Researcher: The target is a DUF4176 domain-containing protein from Bacillota: MIPLEMPSLLPLGSVVTLKEGSKRIMIIGRLQRDKQTGEWFDYAAVLWPEGLIRSDRVFLFNQEDIRLIHFIGLQDRYEFEFRSVLEEKWKELEQEDKQ

The starting nanobody, numbered sequentially, is: EVQLVESGGGVVQPGGSLRLSCAASGFTFRYYHVYWYRQAAGIERELIASINKFGKIKYVDSVKGRFTISRDNSENTMYLQMNSLRAEDTGLYYCARTKQGVPLSPSTSIEENMYWGQGTLVTVSS

In silico complex, binder last:
């Protein structure tokens, strides 16, 4: 009955360190699906400052996995408007195959 | 520390039932997809059922209609109800959760990217 609430996600470009890691990573995607398992994660990120030099080095993780936030990315009108798109996708995922 | 502890395995006759439990600790259980795998002798672990954080359930064909996965987020526990058990269901049953923050690549195996329980043995024999 109680739906899982979407966490307040960091904007793209935010730089964090995870609880089980020491390297800084930059968020490049939100509500990302691991193609191998089909699992949905809050974030996809790449190493900071390297970016996608190694195109197969994408980290998938959730809000609770974050230990430190080093930088919060741009939050302008367009970012705020895109949050509605994320909320709609979240609702779709909550409604899919609920059996 | 992430921990997954399976229980409920045992010896049953064909056609019998067992209910497995997976008690989770060290993480916010409701936010993670959780999986049941099994491993028969001489075979790699195989995924048999999953339930994601949104409640979406998947089964492999060999267990559909016989096994039921569920989760109780208030008790941090996942269940596997196994009915109409067959000899080929014999094996070690593991619960699993994906690791976070491990770089994913096409060459990385699923087993390397999971937290695993210790397993619980299910034996189906007449």
């Amino acid at each position: 009955m109680i739906p899982l609430e979407m966490p307040s996600l960091l904007p793209l470009g935010s730089v964090v360190t995870l609880k089980e890691g020491s390297k800084r990573i930059m968020i490049i995607g939100r509500l990302q699906r691991d193609k191998q398992t089909g699992e949905w994660f809050d974030y996809a990120a790449v190493l900071w400052p390297e970016g996608l030099i190694r195109s197969d080095r994408v980290f998938l993780f959730n809000q609770e996995d974050i230990r430190l936030i080093h930088f919060i990315g741009l939050q302008d009108r367009y970012e705020f408007e895109f949050r509605s798109v994320l909320e709609e996708k979240w609702k779709e995922l909550e409604q899919e195959d609920k059996q | 520390e992430v921990q997954l502890v399976e229980s409920g395995g045992g010896v049953v006759q064909p056609g019998g039932s067992l209910r497995l439990s997976c008690a989770a600790s060290g993480f916010t259980f409701r936010y993670y997809h959780v999986y049941w795998y099994r491993q028969a002798a001489g075979i790699e672990r195989e995924l048999i059922a999953s339930i994601n954080k949104f409640g979406k359930i998947k089964y492999v064909d060999s267990v559909k209609g016989r096994f039921t996965i569920s989760r109780d987020n208030s008790e941090n526990t996942m269940y596997l109800q196994m009915n109409s058990l067959r000899a080929e269901d014999t094996g070690l049953y593991y619960c699993a959760r994906t690791k976070q923050g491990v770089p994913l690549s096409p060459s990385t195996s699923i087993e390397e990217n999971m937290y695993w329980g210790q397993g619980t043995l299910v034996t189906v024999s007449s």

Modeller: Every structure and binding outcome here comes from computation rather than experiment.

Researcher: Would the nanobody mutations F54N+I110G+Y115K give a stronger or weaker predicted binder?

Modeller: Weaker. Originally, F54 lies against target W40, W90, L93 and E94, I110 meets target Q36, and Y115 hydrogen-bonds to target E20. The variant cannot be placed reliably, so lost hydrophobic packing is only a possible cause.

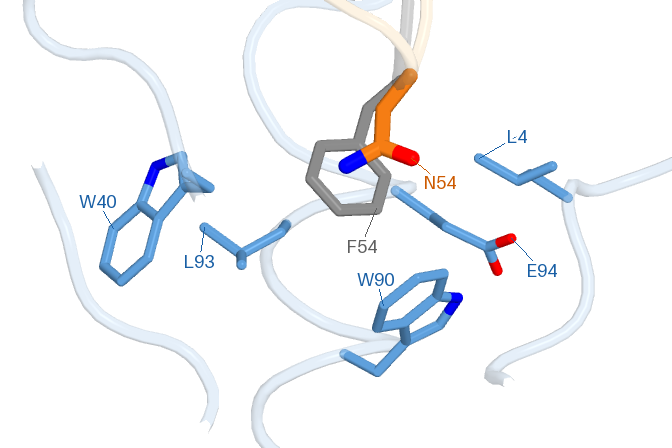
F54N is overlaid near target W40, W90 and L93, with the old side chain gray, the new orange and target residues blue. Dashes in these pictures mark polar contacts in a single prediction; the text goes by what most predictions agree on, which may be fewer bonds.

Researcher: Is F54R+G55D+V102A predicted to bind worse than the running best, still the start?

Modeller: Yes, worse, with no dependable structure. Adding charges to CDR2 may put arginine against hydrophobic target residues and aspartate near target D97.

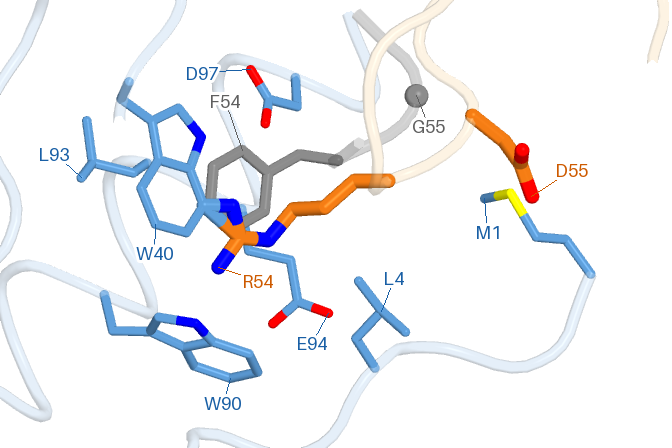
F54R+G55D is shown with target W40, W90, L93 and D97.

Researcher: Is H33Q+K99H+G101F modelled as affinity-enhancing, affinity-reducing or neutral?

Modeller: Affinity-enhancing in the model, so it becomes the running best. Q33 gives up histidine's contacts with target W40 but bonds through its backbone to target E39. F101 trades a backbone bond with target L60 for one to R57, and packs along target R57, V58 and F59. H99 makes no lasting contact. No mutation can be credited alone.

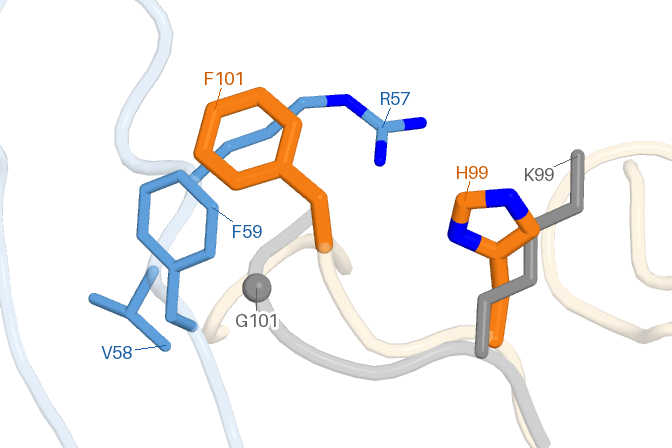
G101F and K99H are overlaid with target R57, V58 and F59.

Researcher: Up, down or flat: predicted binding after R30G+Y32N+S107T?

Modeller: Down. Positions 30 and 107 lose hydrogen bonds to target I2 and Q36. N32 bonds to target E64, apparently a poor exchange for tyrosine's contacts with target F41 and D65.

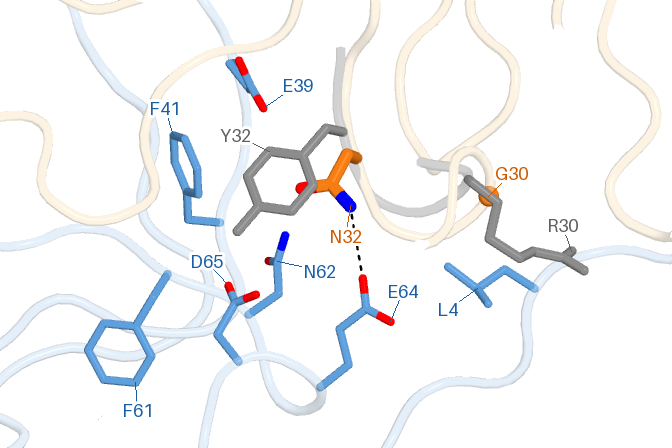
Y32N+R30G is shown with target L4, F41, E64 and D65.

Researcher: Would Y32H+K53R+T98R make predicted binding stronger or weaker?

Modeller: Neither; it is comparable, and the running best stays. H32 preserves the bond to target D65, and R53 the salt bridge with target D42. R98 pairs with target D34 but loses threonine's bond to target E39, so gains and losses may cancel.

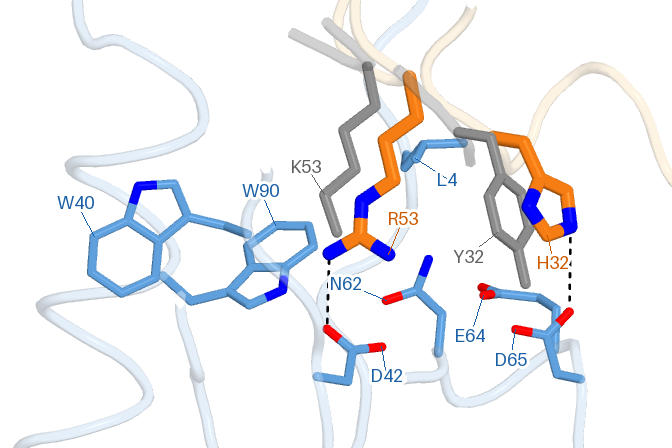
K53R+Y32H is shown with target D42, N62 and D65.

Researcher: Is P106D+S107Y expected to bind worse than the running best?

Modeller: Yes, it is worse. P106 rests against target K35, and the S107 backbone bonds to target Q36. Neither replacement holds a contact, and binder T108 taking over that bond seems insufficient.

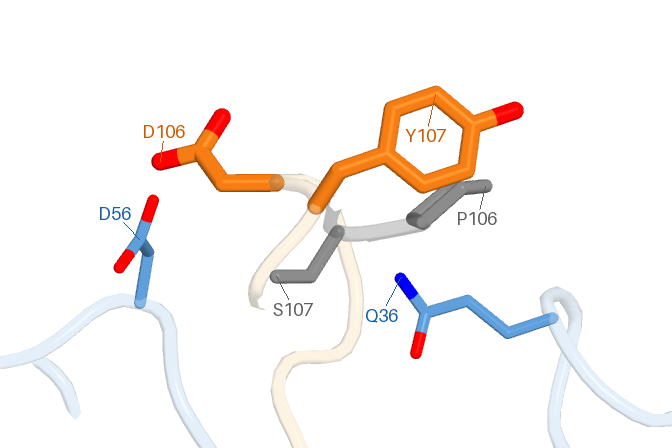
P106D+S107Y is overlaid near target Q36 and D56.

Researcher: How would you classify the predicted effect of Q33H+P103Y?

Modeller: Strongly affinity-reducing, as modelled. H33 regains target W40 but drops the backbone bond to target E39, while Y103 adds a bond to target R57 and packing with F59. These contacts do not explain so large a fall.

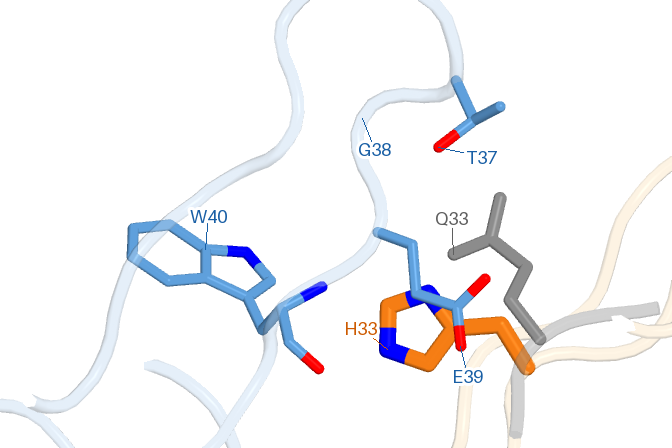
Q33H is shown with target E39 and W40.

Researcher: Does computed binding go up, down or stay flat after Q33K+N113L?

Modeller: Far down, leaving the arrangement uncertain. Leucine cannot reproduce the hydrogen bonds from binder N113 to target Q36 and R57. Lysine may also fit poorly against target E39, despite its complementary charge.

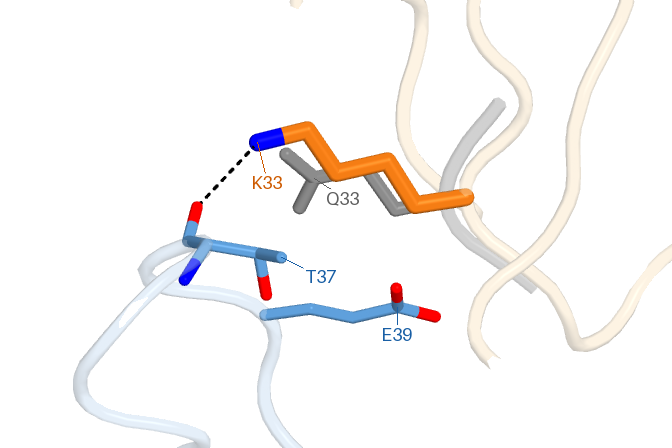
Q33K is shown with target T37 and E39.

Researcher: Would you expect a stronger or weaker binder from F54Y+T98R+V102A?

Modeller: Much weaker, by prediction. Y54 leaves target L4, W90 and L93 and lies against E94 and D97, perhaps because its hydroxyl suits the hydrophobic patch poorly. A102 loses its backbone bond to target V58. R98 pairs with target D34, but binder K53 loses its bridge to target D42.

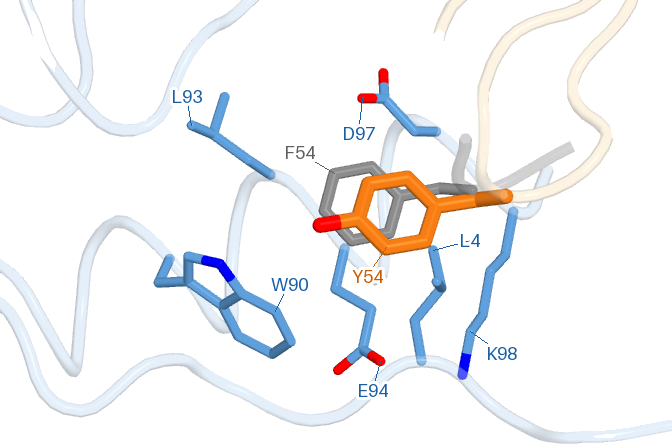
F54Y is shown with target W90, L93, E94 and D97.

Researcher: Is R30I+F101M a worse predicted binder than the running best?

Modeller: No, it is better, and both mutations carry forward. I30 swaps a bond to the target I2 backbone for packing against target L4, and M101 settles against target L18 and F59. The binder shifts, bringing its Y31 onto target P7 and W90. Better hydrophobic packing plausibly contributes.

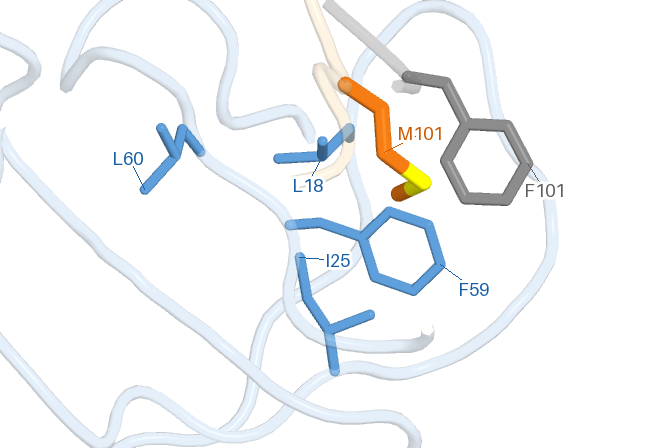
F101M is overlaid near target L18, I25 and F59.

Researcher: Is T98R+M101F predicted to enhance affinity, reduce it or be neutral?

Modeller: Reduce it. R98 again exchanges target E39 for D34, and F101 moves from target L18 back toward R57. The binder shifts and its T28 loses its bonds to target E64, which may outweigh the new salt bridge.

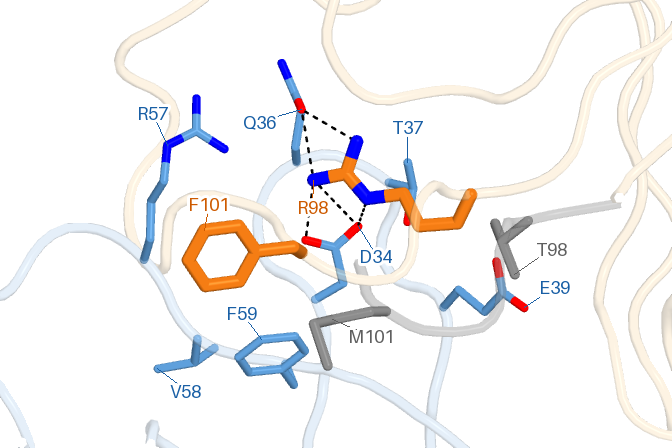
T98R+M101F is shown with target D34, E39, R57 and F59.

Researcher: Up, down or flat: modelled binding after I30L+Q33N+S107Y?

Modeller: Sharply down, with no trustworthy placement. Binder Q33 bonds to the target T37 backbone, which the shorter asparagine might not reach. Leucine could also alter packing against target L4; this step cannot separate the mutations.

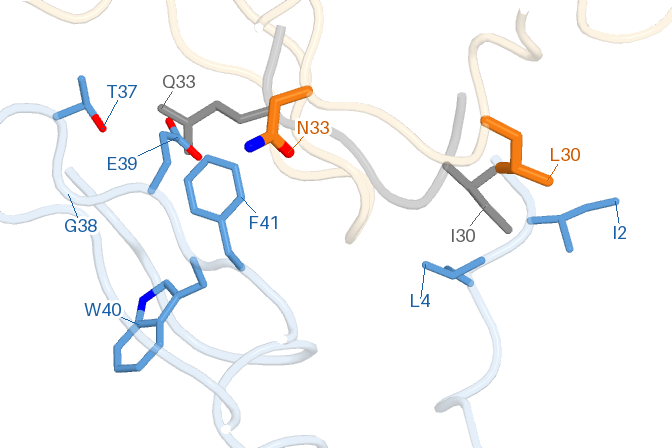
Q33N+I30L is shown with target L4, T37 and E39.

Researcher: Would Q100A+M101F give stronger or weaker predicted binding?

Modeller: Stronger, making it the running best. A100 sheds glutamine's packing against target L18, E20 and D65, and bonds to E20 through its own backbone. F101 only grazes target F59 and L60. The contacts leave this gain unexplained.

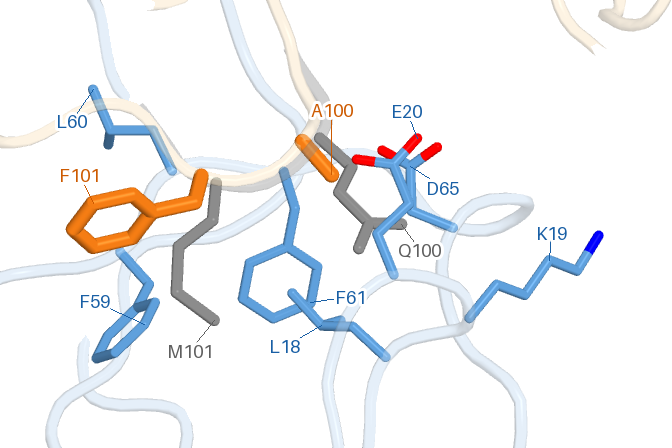
Q100A+M101F is shown with target L18, E20 and F59.

Researcher: Is P103N+S105G predicted to bind worse than that?

Modeller: No, it is equivalent, and is not kept. Before and after, these positions at most brush the target around D56 to V58, so little seems to be at stake.

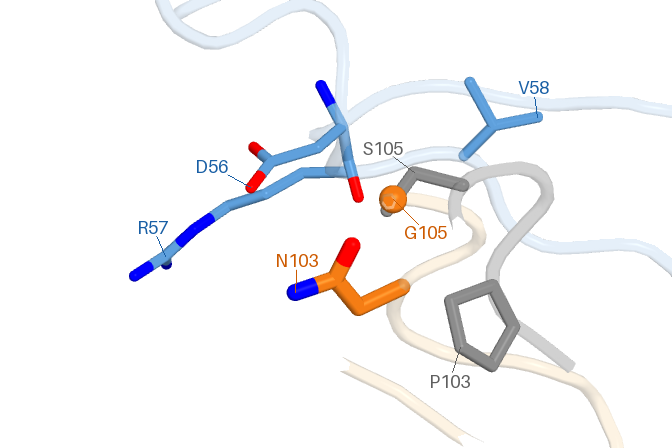
P103N+S105G is shown with target D56, R57 and V58.

Researcher: How do the predictions classify Q33H+S107N?

Modeller: As strongly affinity-reducing, without a reliable modelled complex. Binder S107 has no stable contact to lose, whereas Q33 engages target T37 and E39, so suspicion falls on replacing the glutamine.

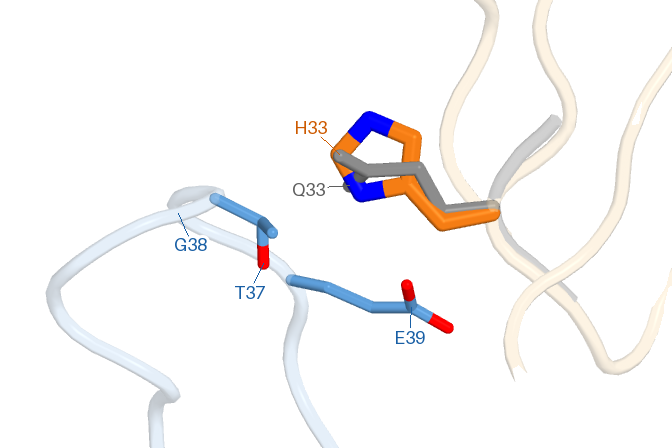
Q33H is shown with target T37, G38 and E39.

Researcher: Up, down or flat: expected binding after Y31Q+P103Y+S105Y?

Modeller: Down. Y31 packs against target L4 and bonds to target E5 and N62, while Q31 merely skims that surface. Y103 gains a backbone bond with target V58 and Y105 meets target D56, apparently without compensating.

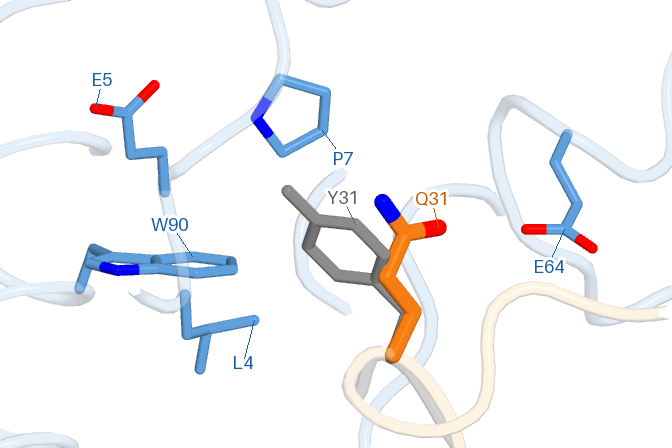
Y31Q is shown with target L4, E5 and P7.

Researcher: Would H99V+Y115F be a stronger or weaker binder in the model?

Modeller: Weaker. F115 lacks the hydroxyl that presumably makes tyrosine's bond to target E20, and V99 loses a faint contact there. Binder Y31 and K53 also lose bonds to target N62 and W40, so the cause may be spread out.

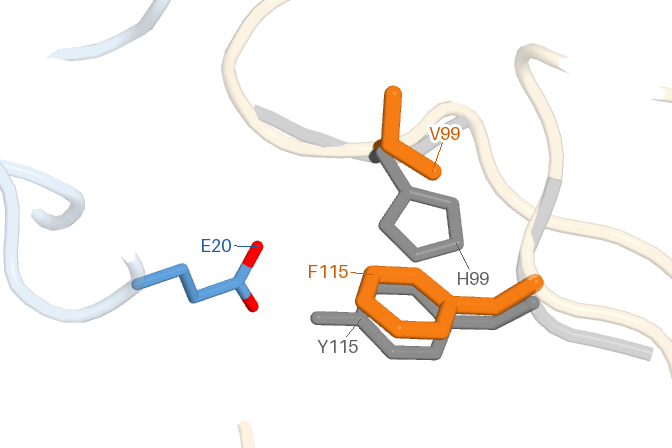
Y115F+H99V is shown with target E20.

Researcher: Is N52W+F54Y predicted to bind worse than the running best?

Modeller: Yes, far worse, and its position on the target is unresolved. Tryptophan may crowd target G38 and W40, which binder N52 only brushes, while Y54 again brings a hydroxyl to the hydrophobic patch.

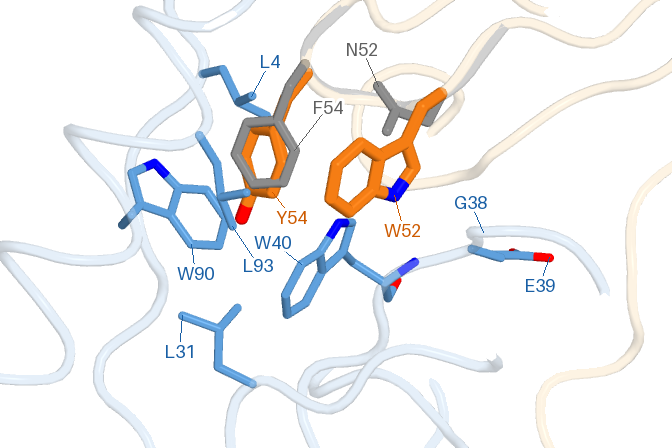
F54Y+N52W is overlaid near target G38, W40 and W90.

Researcher: Is F27H+K53M affinity-enhancing, affinity-reducing or neutral by prediction?

Modeller: Predicted affinity falls steeply, and no clear structure emerges. Methionine cannot replace the hydrogen bond from binder K53 to the target W40 backbone. F27 hardly meets the target but might support CDR1's shape.

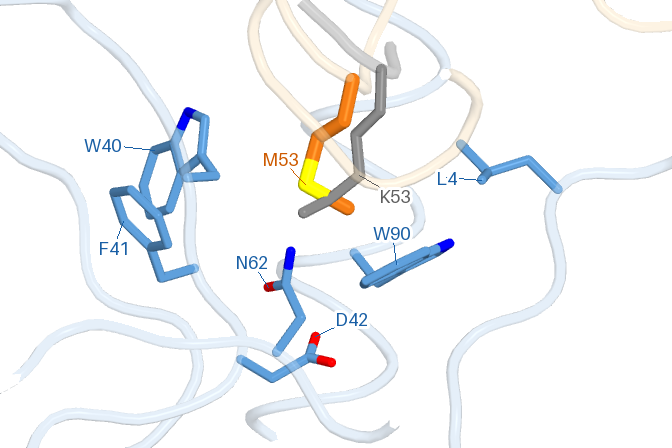
K53M is overlaid near target L4, W40, D42 and W90.

Researcher: Which design is best overall?

Modeller: The start with R30I+H33Q+K99H+Q100A+G101F, predicted to bind far better than the original: EVQLVESGGGVVQPGGSLRLSCAASGFTFIYYQVYWYRQAAGIERELIASINKFGKIKYVDSVKGRFTISRDNSENTMYLQMNSLRAEDTGLYYCARTHAFVPLSPSTSIEENMYWGQGTLVTVSS

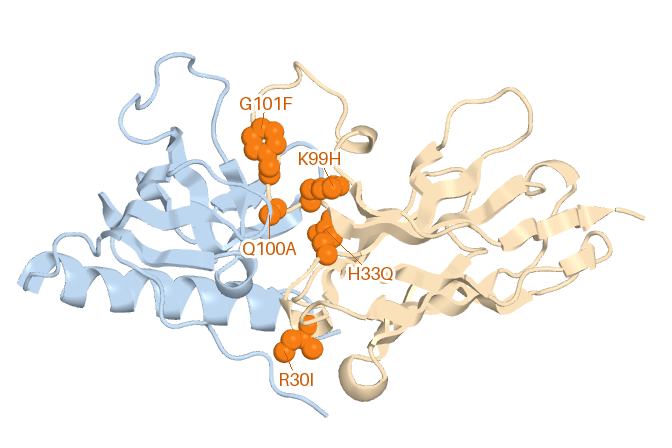
The final complex shows the target in pale blue, the binder in pale orange and side chains differing from the start as orange spheres.

Researcher: What does this target want from a binder?

Modeller: The predictions favor hydrophobic cover for target L4, W40, W90 and L93, supplied by binder F54 with help from I30 and Y31 at L4. Beside them, binder position 53 suits a long hydrogen-bond donor such as lysine.

They also favor neutral donors facing the target's acids: binder Y35 and T98 at E39, T28 at E64, Y32 at D65 and Y115 at E20. Glutamine is preferred at binder position 33, against target T37 and E39, and a small residue at 100 works alongside phenylalanine at 101.

Variants replacing binder F54 or Q33 consistently fare worse, and neither arginine at 98 nor tyrosine at 103, 105 or 107 appears in an improved design. Because every step combines mutations, these single-position preferences remain inferences.